# Binding a mixed greasy and charged face on a YchJ-like NTF2-like domain

The target is the YchJ-like middle NTF2-like domain-containing protein, from bacteria. The binder is a 75-residue helical minibinder. The site poses a mixed chemical problem: strands offer a broad nonpolar surface rich in aromatic rings, helices beside them add more greasy side chains, and charged groups are scattered among both. A binder has to bury enough nonpolar surface to hold on while giving the charged and polar groups suitable partners.

Target sequence: MRSRFSGYALGLADYIIKTSHPKNACFQKDLKTLKEEVLRFCKETSFENLEILDFIEEKNKAFVTFIAYLKTDKKDITFTEISHFEKQNGKWLYIDGQLFEGIRKDL

Starting binder sequence: QSAGMLIVRALLGRIAQSPPLSAKHLIYVIAAIAFLKKIKKTDPKLFEEAKEAVREFAKENDDPAFEFILEEVEN

Predicted complex (target, then binder):
Amino acid sequence: MRSRFSGYALGLADYIIKTSHPKNACFQKDLKTLKEEVLRFCKETSFENLEILDFIEEKNKAFVTFIAYLKTDKKDITFTEISHFEKQNGKWLYIDGQLFEGIRKDL
Amino acid sequence: QSAGMLIVRALLGRIAQSPPLSAKHLIYVIAAIAFLKKIKKTDPKLFEEAKEAVREFAKENDDPAFEFILEEVEN
């Protein structure tokens, strides 16, 4: 049951419409379709679990590998990511990540 | 720095870097909320640190996803 997340998706779509293109009617038609697709996606998608595969921390660098287990009503959309971080001014910053479809425990 | 906190930052970073309302953006928002709820139950100290990271992203980004995440995980 994803009613608050569906409310978020509606709010975000409305926000984009209001801030991006106040003068473009064609743009608003595209966002209405996007909004409907977002609501359907949110209703159909559930998070199952997250699993940490590896964690490497050095003085100013870190890498974490994890699996995010998600599915829709009809499709497994699980992904694996190797995330790269750098420490700058005492703060860990996400730099980028390498994204893999599915479960990749071989990494 | 704990692996859990870095995962939080990865999910938040991906949200910030993804086109708003794209499938990837929504997937990362869903994953962030679920992971934060998990750590709220298993590691309350980490959860408080993670909430502060979400607040930081909310201040640095013009994306209502971050305020929405805060609302979802408090209740």
């Amino acid at each position: 049951m994803r009613s608050r997340f569906s409310g978020y998706a509606l709010g975000l779509a409305d926000y984009i419409i209001k801030t991006s293109h106040p003068k473009n009617a064609c743009f608003q038609k595209d966002l209405k379709t996007l909004k409907e697709e977002v609501l359907r996606f949110c209703k159909e998608t559930s998070f199952e679990n997250l699993e940490i595969l590896d964690f490497i921390e050095e003085k100013n660098k870190a890498f974490v590998t994890f699996i995010a287990y998600l599915k829709t009503d009809k499709k497994d959309i699980t992904f694996t990511e190797i995330s790269h971080f750098e420490k700058q001014n005492g703060k860990w910053l996400y730099i980028d990540g390498q994204l893999f479809e599915g479960i990749r425990k071989d990494l | 720095q704990s692996a859990g906190m870095l995962i939080v930052r990865a999910l938040l970073g991906r949200i910030a870097q993804s086109p708003p309302l794209s499938a990837k953006h929504l997937i990362y928002v869903i994953a962030a909320i679920a992971f934060l709820k998990k750590i709220k139950k298993t590691d309350p100290k980490l959860f408080e640190e993670a909430k502060e990271a979400v607040r930081e992203f909310a201040k640095e980004n013009d994306d209502p996803a971050f305020e929405f995440i805060l609302e979802e995980v408090e209740n």

In the starting model, the binder's helix 1 lay over target strand residues such as Phe55, Phe66 and Trp92. Its helix 2 reached Phe41 and Phe79, and helix 4 sat near the target's N-terminal segment. Every structure here is a computer model, and each effect on binding is a prediction drawn from such models, not a laboratory measurement. Each variant was built on the current lead, meaning the best design up to that point, and replaced it only if predicted to be better.

## Helix 1 over the aromatic strands

The first variant carried p.Gln17Glu, on binder helix 1. Predicted binding was about the same, so the starting design remained the current lead. The binder's Gln17 had packed against target Tyr94, whereas Glu17 only grazed that ring. Binder Arg14 also lost its packing on target Gly97, and binder Ile30 its packing on Phe5. The substitution added a negative charge with little change in size, and the unchanged prediction suggests that the Tyr94 contact made by Gln17 was worth little.

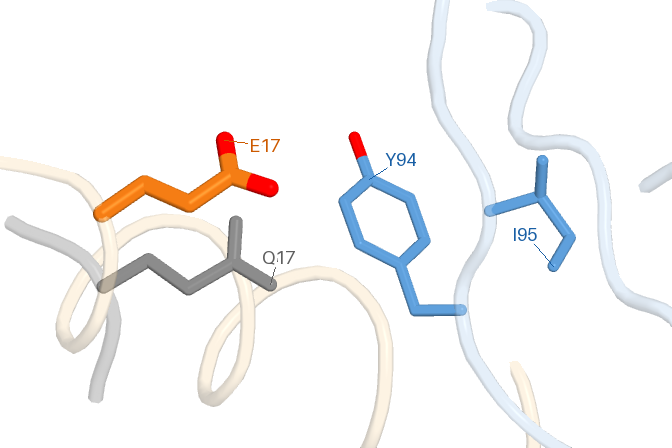
Close-up of p.Gln17Glu, with the old side chain in gray, the new one in orange, and the target's Tyr94 and Ile95 in blue. Each close-up shows one of several predicted models, with close polar atoms joined by dashes; the text goes by what most predictions agree on, which may be fewer bonds.

Near the start of the same helix, the next variant carried p.Ala3Asp. Predicted binding was weaker, and the substitution was dropped. In the current lead, the small nonpolar Ala3 rested on target Phe55. With Asp3, the modelling gave no placement of the binder that could be trusted, so there are no new contacts to interpret. A likely reason is that a charged carboxylate is a poor neighbour for a nonpolar aromatic ring.

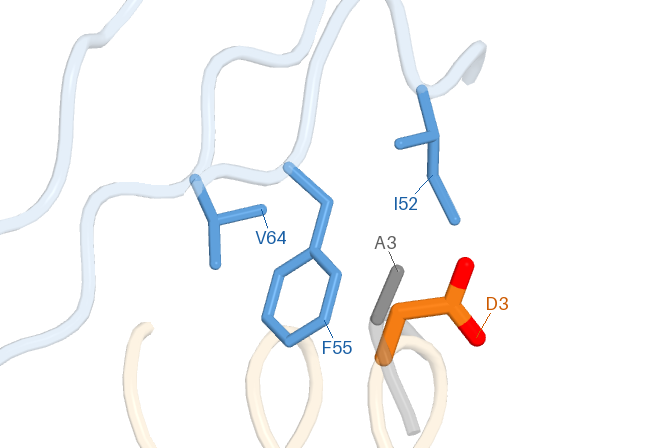
Close-up of p.Ala3Asp beside the target's Ile52, Phe55 and Val64.

## Helices 2 and 4 against the target's helices

On binder helix 2, p.Ile30Val was tried. Computed binding went up, and this variant became the current lead. Ile30 had packed on target Phe5 and Thr45; Val30 packed on Phe41, Cys42 and Thr45. The binder also shifted as a whole. Its Leu21 gave up target Leu12, Ala13 and Ile16 and met Glu37, while its Ala23 gained Ile16 and its Pro64 gained Leu31. The smaller valine may fit better beside Phe41 and Cys42, but with so much moving at once, the gain can't be pinned on those contacts alone.

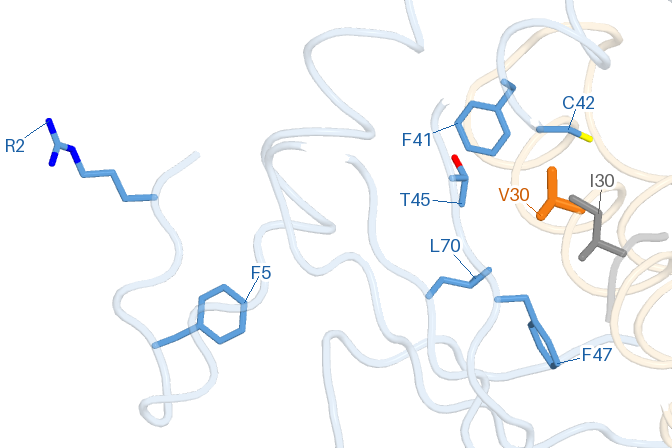
Close-up of p.Ile30Val with the target's Arg2, Phe5, Phe41, Cys42, Thr45, Phe47 and Leu70.

The next variant put p.Phe68Trp on binder helix 4, and predicted binding held level with the current lead, which stayed in place. In the shifted pose, Phe68 lay against target Lys35, Val38 and Leu39; Trp68 lay against Leu34 and Lys35. The pose moved again. Binder Tyr28 gained target Glu81 and Leu99, and Ala31 gained Phe79, but Ala3 lost Phe55, Ile7 lost Val64 and Leu21 lost Glu37. Both side chains are large and aromatic, which may be why the position accepted either, with gains and losses elsewhere roughly offsetting.

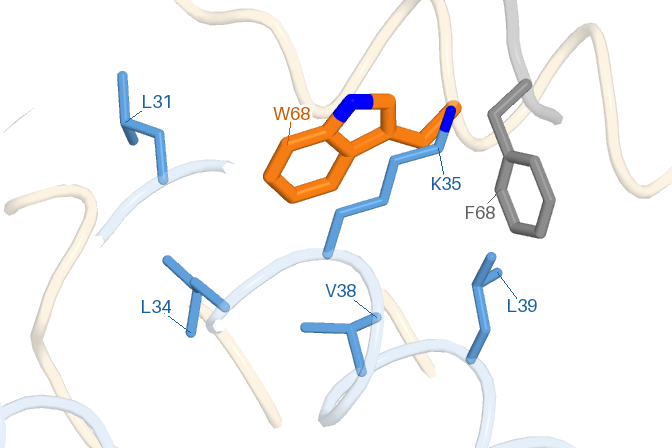
Close-up of p.Phe68Trp with the target's Leu31, Leu34, Lys35, Val38 and Leu39.

## The polar edge and core of helix 1, with nearby loops

Back on helix 1, p.Arg14Tyr gave weaker predicted binding and was not kept. Arg14 did several jobs in the current lead: it formed a salt bridge with target Glu81, hydrogen-bonded to Tyr94 and to the backbone of Gly97, and packed on both of those residues. Tyr14 kept only the packing on Tyr94. Elsewhere, binder Tyr28 gained target Leu99 and Ala23 lost Ile16. Tyrosine is neutral, so it could not replace the charge pairing with Glu81, and that loss probably contributed.

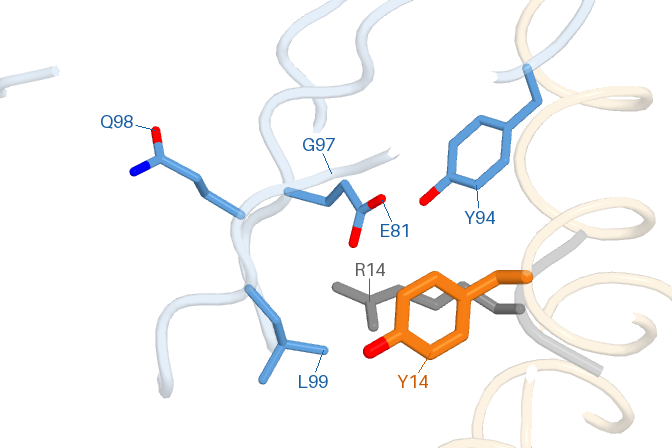
Close-up of p.Arg14Tyr with the target's Glu81, Tyr94, Gly97, Gln98 and Leu99.

One helix turn deeper into the nonpolar surface, p.Ile7Gln was tested; computed binding went down, and the current lead stood. Ile7 had packed on target Leu50, Ile52, Val64 and Phe66, a wholly greasy group. Gln7 kept Ile52 and Phe66 but lost the other two. Binder Leu21 also lost Glu37, and Ala23 lost Ile16. The likely cost lies in placing a polar amide where the surroundings are nonpolar.

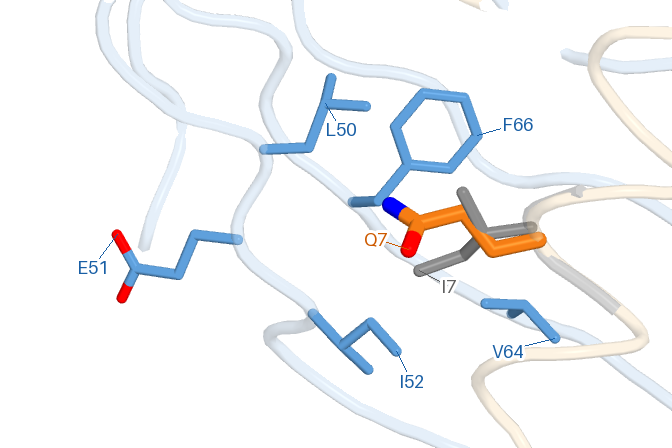
Close-up of p.Ile7Gln with the target's Leu50, Glu51, Ile52, Val64 and Phe66.

In the loop between binder helices 1 and 2, p.Pro20Ile left predicted binding about the same, and it was not carried forward. Pro20 had touched target Phe27 only lightly, and Ile20 made equally slight contact with Gln28 and Leu34. Greater nonpolar bulk seems to bring little where it finds no firm surface to cover.

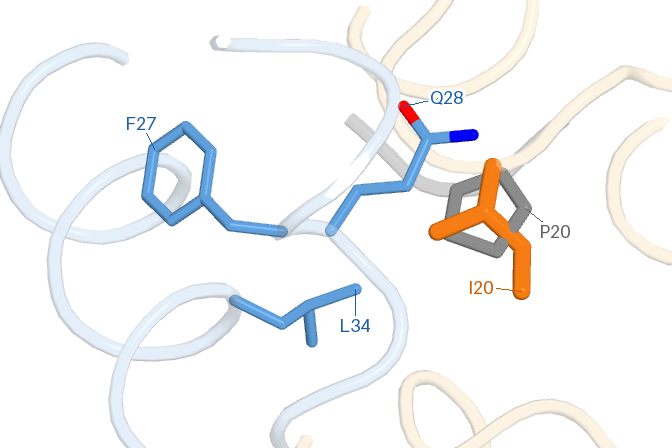
Close-up of p.Pro20Ile with the target's Phe27, Gln28 and Leu34.

On binder helix 3, p.Glu60Trp also produced no real change in predicted binding, and the current lead was retained. Neither Glu60 nor Trp60 held a lasting contact with the target. This large change of character, from a negative charge to a bulky aromatic, fits the view that the position lies outside the working interface.

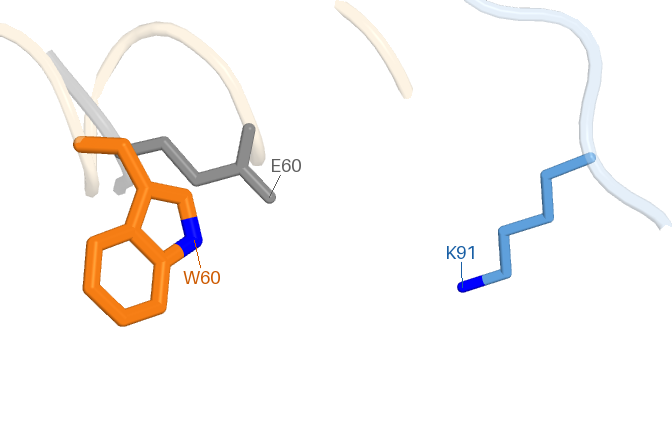
Close-up of p.Glu60Trp with the target's Lys91.

Returning to helix 1, the variant p.Leu6Val had far weaker predicted binding and was rejected. Leu6 in the current lead packed on target Phe55, Val64, Phe85 and Trp92, at the heart of the aromatic surface. With Val6, the model no longer settled on a reliable pose. Valine is just as nonpolar but smaller, so the inference is that this position needs the reach of leucine as well as its greasiness.

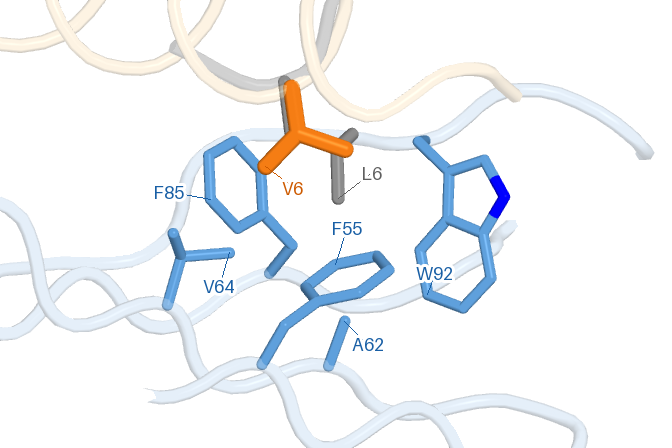
Close-up of p.Leu6Val with the target's Phe55, Ala62, Val64, Phe85 and Trp92.

## Polar contacts and packing around helices 2 and 4

At the far end of binder helix 2, p.Lys38His led to weaker predicted binding and was set aside. Lys38 had made a hydrogen bond to target Asn49. His38 packed on Phe47 instead. A shorter side chain may not have been able to keep the polar contact, and the new ring packing evidently did not make up for it in the prediction.

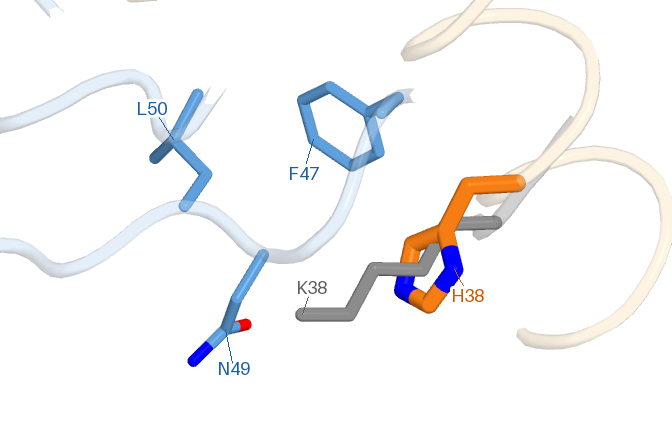
Close-up of p.Lys38His with the target's Phe47, Asn49 and Leu50.

On binder helix 4, p.Glu71Asp was next, and here too computed binding went down, leaving the current lead unchanged. Glu71 had formed a salt bridge with target Lys35, while Asp71 made only passing contact with Tyr15. The charge was the same but the side chain shorter, which may explain the lost pairing. The whole pose shifted as well: binder Leu21 returned to target Leu12, Ala13 and Ile16, Ile7 lost Leu50 and Phe66, and Arg14 lost its hydrogen bond to the backbone of Gly97. The weaker prediction may therefore reflect more than the salt bridge.

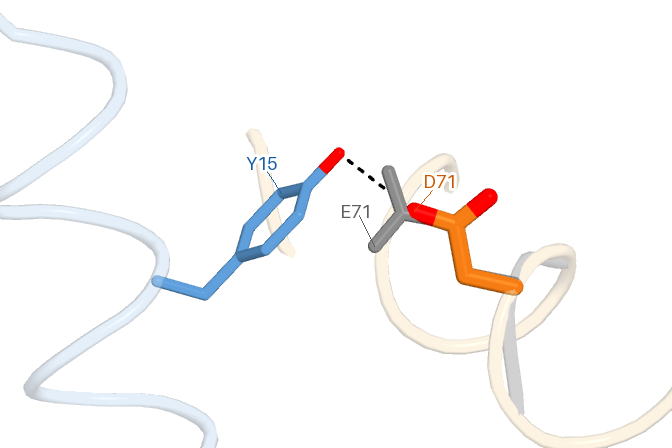
Close-up of p.Glu71Asp beside the target's Tyr15, with the old binder laid onto the new pose.

On helix 2, p.Ile27Val left predicted binding about where it was, and isoleucine stayed. Ile27 had packed on target Phe41, Ile77 and Phe79; Val27 kept the two phenylalanines and lost Ile77. Binder Lys24 gained Leu99, while Ala23 lost Ile16. The slightly smaller side chain remained nonpolar and held most of its contacts, which may be why little changed.

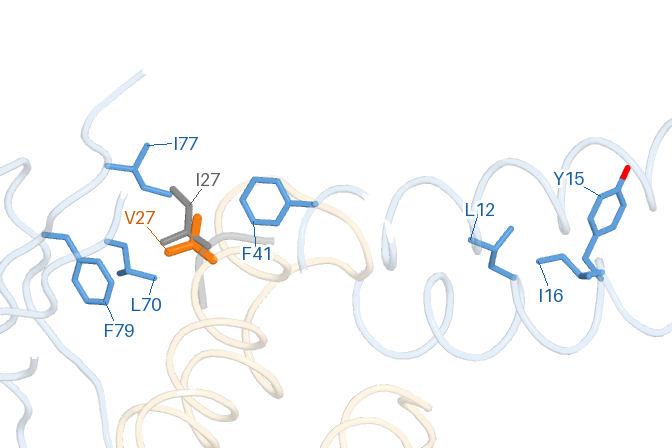
Close-up of p.Ile27Val with the target's Leu12, Tyr15, Ile16, Phe41, Leu70, Ile77 and Phe79.

At the beginning of helix 2, the variant with p.Ala23Glu showed stronger predicted binding and became the current lead, now carrying both p.Ile30Val and p.Ala23Glu. Ala23 had packed on target Tyr15, Ile16 and Thr19. Glu23 left all three and came only lightly near Lys75, while binder Lys24 gained Leu99. On contacts alone, an improvement is not obvious. One possible reason is attraction between the new negative charge and the positive Lys75, though the contacts in this model were too slight to establish it.

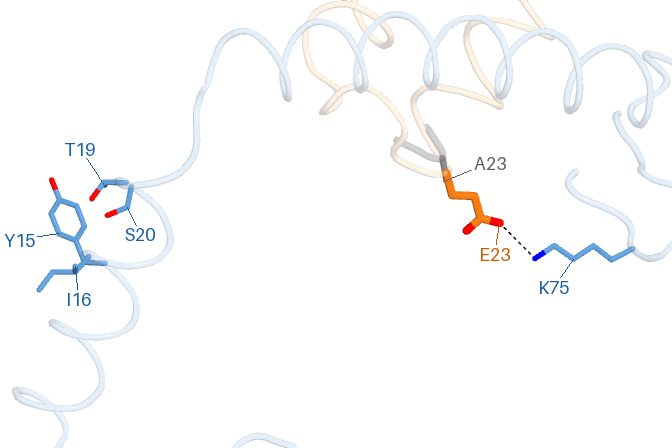
Close-up of p.Ala23Glu with the target's Tyr15, Ile16, Thr19, Ser20 and Lys75.

## Helix 1 and the first turn of helix 2

With p.Ile7Lys, predicted binding became far weaker, and the substitution was discarded. Ile7 still sat among target Leu50, Ile52, Val64 and Phe66 in the current lead. Lys7 left the modelling without a dependable pose. A positive charge facing four nonpolar side chains is the probable difficulty, and the drop was larger than the one seen with the neutral, polar Gln7.

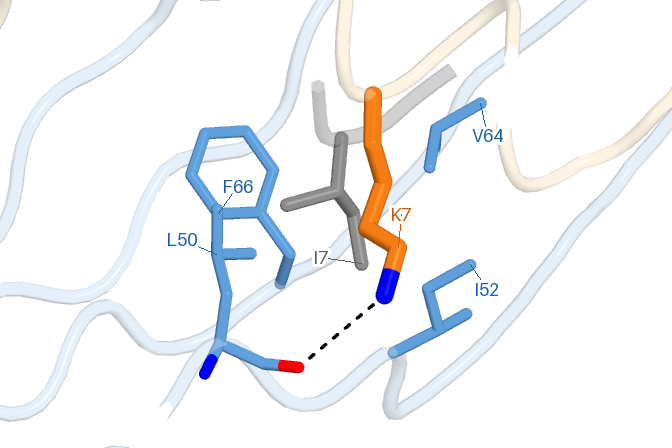
Close-up of p.Ile7Lys with the target's Leu50, Ile52, Val64 and Phe66.

Further along helix 1, p.Gly13Ala brought much stronger predicted binding. It was carried forward, joining p.Ile30Val and p.Ala23Glu in the current lead. Gly13 had merely brushed target Tyr94, whereas Ala13 packed on it. Binder Arg9 gained Phe85, though Leu6 lost Val64, Ala10 lost Phe85 and Arg14 lost its packing on Tyr94. The added methyl group gives Tyr94 a small nonpolar surface to rest on, which probably helped, but the mixed contact changes do not fully account for so large a gain.

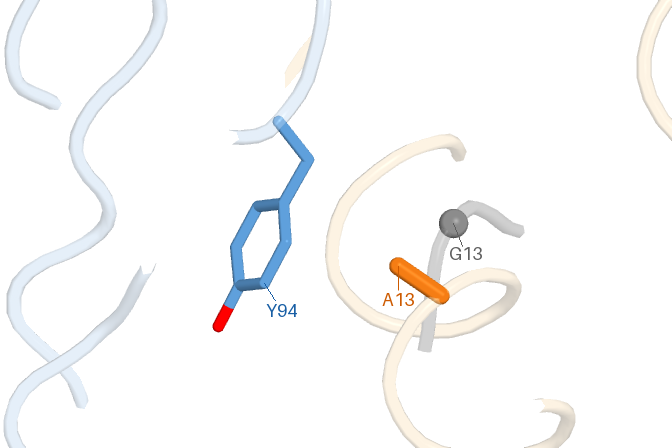
Close-up of p.Gly13Ala with the target's Tyr94.

On helix 2, p.Leu26His gave predicted binding on a par with the current lead, so leucine was kept. Leu26 packed on target Val38 and Phe41. His26 held both and added packing and a hydrogen bond to Glu37, while binder Leu21 lost its own contact with Glu37. The new polar contact may have been offset by the loss of leucine's greasier surface.

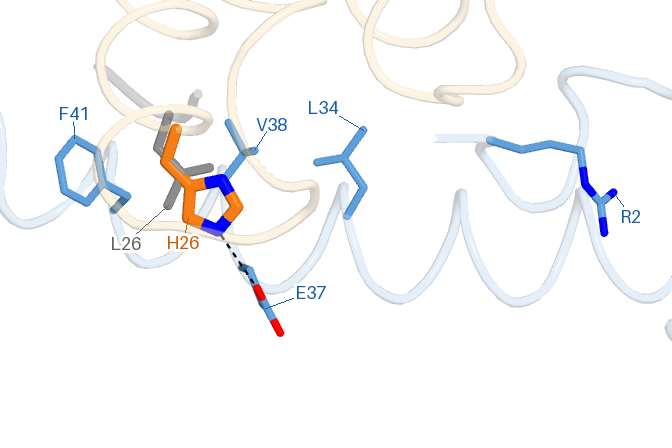
Close-up of p.Leu26His with the target's Arg2, Leu34, Glu37, Val38 and Phe41.

The variant p.Ile7Tyr, on helix 1, had weaker predicted binding and went no further. Tyr7 kept target Leu50 and Phe66 and reached Ala68, but lost Ile52 and Val64. Neighbours rearranged: binder Ala3 gained Ile52, Leu6 gained Val64 and Ala10 gained Phe66, while Leu11 lost Phe66 and Lys38 lost its hydrogen bond to Asn49. Tyrosine is bulkier than isoleucine and carries a polar hydroxyl, so it may have fitted this nonpolar spot less well.

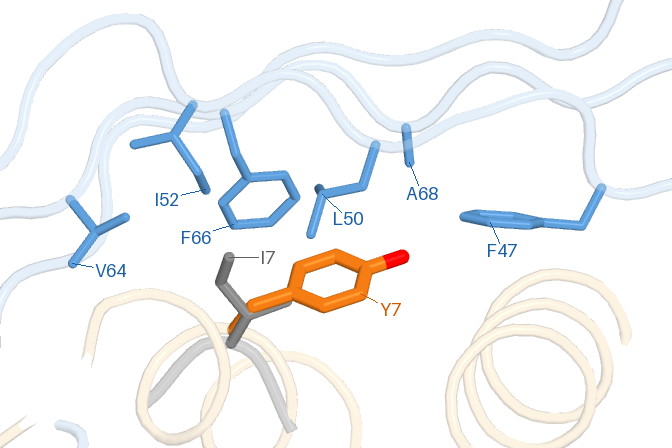
Close-up of p.Ile7Tyr with the target's Phe47, Leu50, Ile52, Val64, Phe66 and Ala68.

In the loop just before helix 2, p.Leu21Gly made little difference to predicted binding, and it was not adopted. Leu21 had packed on target Leu34 and Glu37, and Gly21, with no side chain to speak of, scarcely met either. The level result suggests that this leucine's contacts added little to the predicted binding.

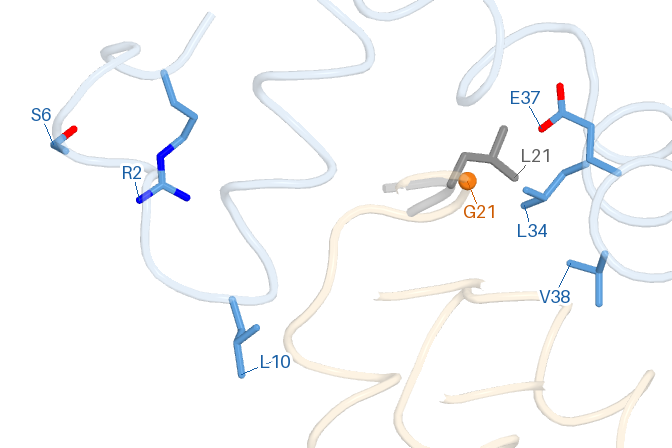
Close-up of p.Leu21Gly with the target's Arg2, Ser6, Leu10, Leu34, Glu37 and Val38.

The overall best design was therefore the current lead with p.Gly13Ala + p.Ala23Glu + p.Ile30Val, and its predicted binding was far stronger than that of the starting design. In its confident model, Ala13 packed on target Tyr94, Val30 on Phe41, Cys42, Thr45 and Leu70, and Glu23 formed a salt bridge with Lys75.

Best design sequence: QSAGMLIVRALLARIAQSPPLSEKHLIYVVAAIAFLKKIKKTDPKLFEEAKEAVREFAKENDDPAFEFILEEVEN

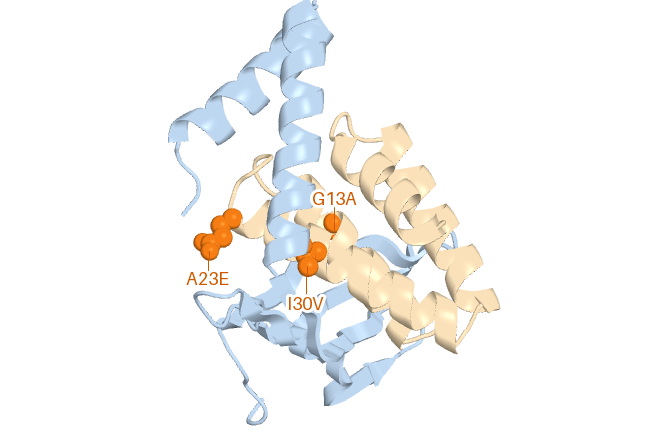
The whole final complex, with the target in pale blue, the binder in pale orange, and the side chains that differ from the start as orange spheres.

## What this target wants from a binder

The predictions favor a nonpolar core on binder helix 1. Position 6 wants leucine, since even valine was predicted to be far worse against Phe55, Phe85 and Trp92. Position 7 wants isoleucine facing Leu50, Ile52, Val64 and Phe66; glutamine and tyrosine were both predicted to be weaker there, and lysine far weaker. At position 3, small nonpolar alanine suited Phe55 better than aspartate, the only alternative tried. Alanine at position 13, beside Tyr94, was strongly favored over glycine.

Around that core, the predictions favor specific polar partners: arginine at position 14 for Glu81 and the backbone of Gly97, lysine at 38 for Asn49, and glutamate at 71 for Lys35. The last carries some doubt, because the pose shifted when it was changed. Glutamate at 23, near Lys75, was favored over alanine, and valine at 30 over isoleucine, though the second gain also came with a shifted pose.

Other positions looked forgiving of the single changes tried: 17, 20, 21, 26, 27, 60 and 68. That doesn't show they would accept anything. What the predictions advise against is charge or polarity pressed into the greasy strand surface, trimming Leu6, and trading a well-placed charge or hydrogen bond for ring packing alone. Contact counting is also an unreliable guide: Glu23 was favored although it gave up three packing contacts.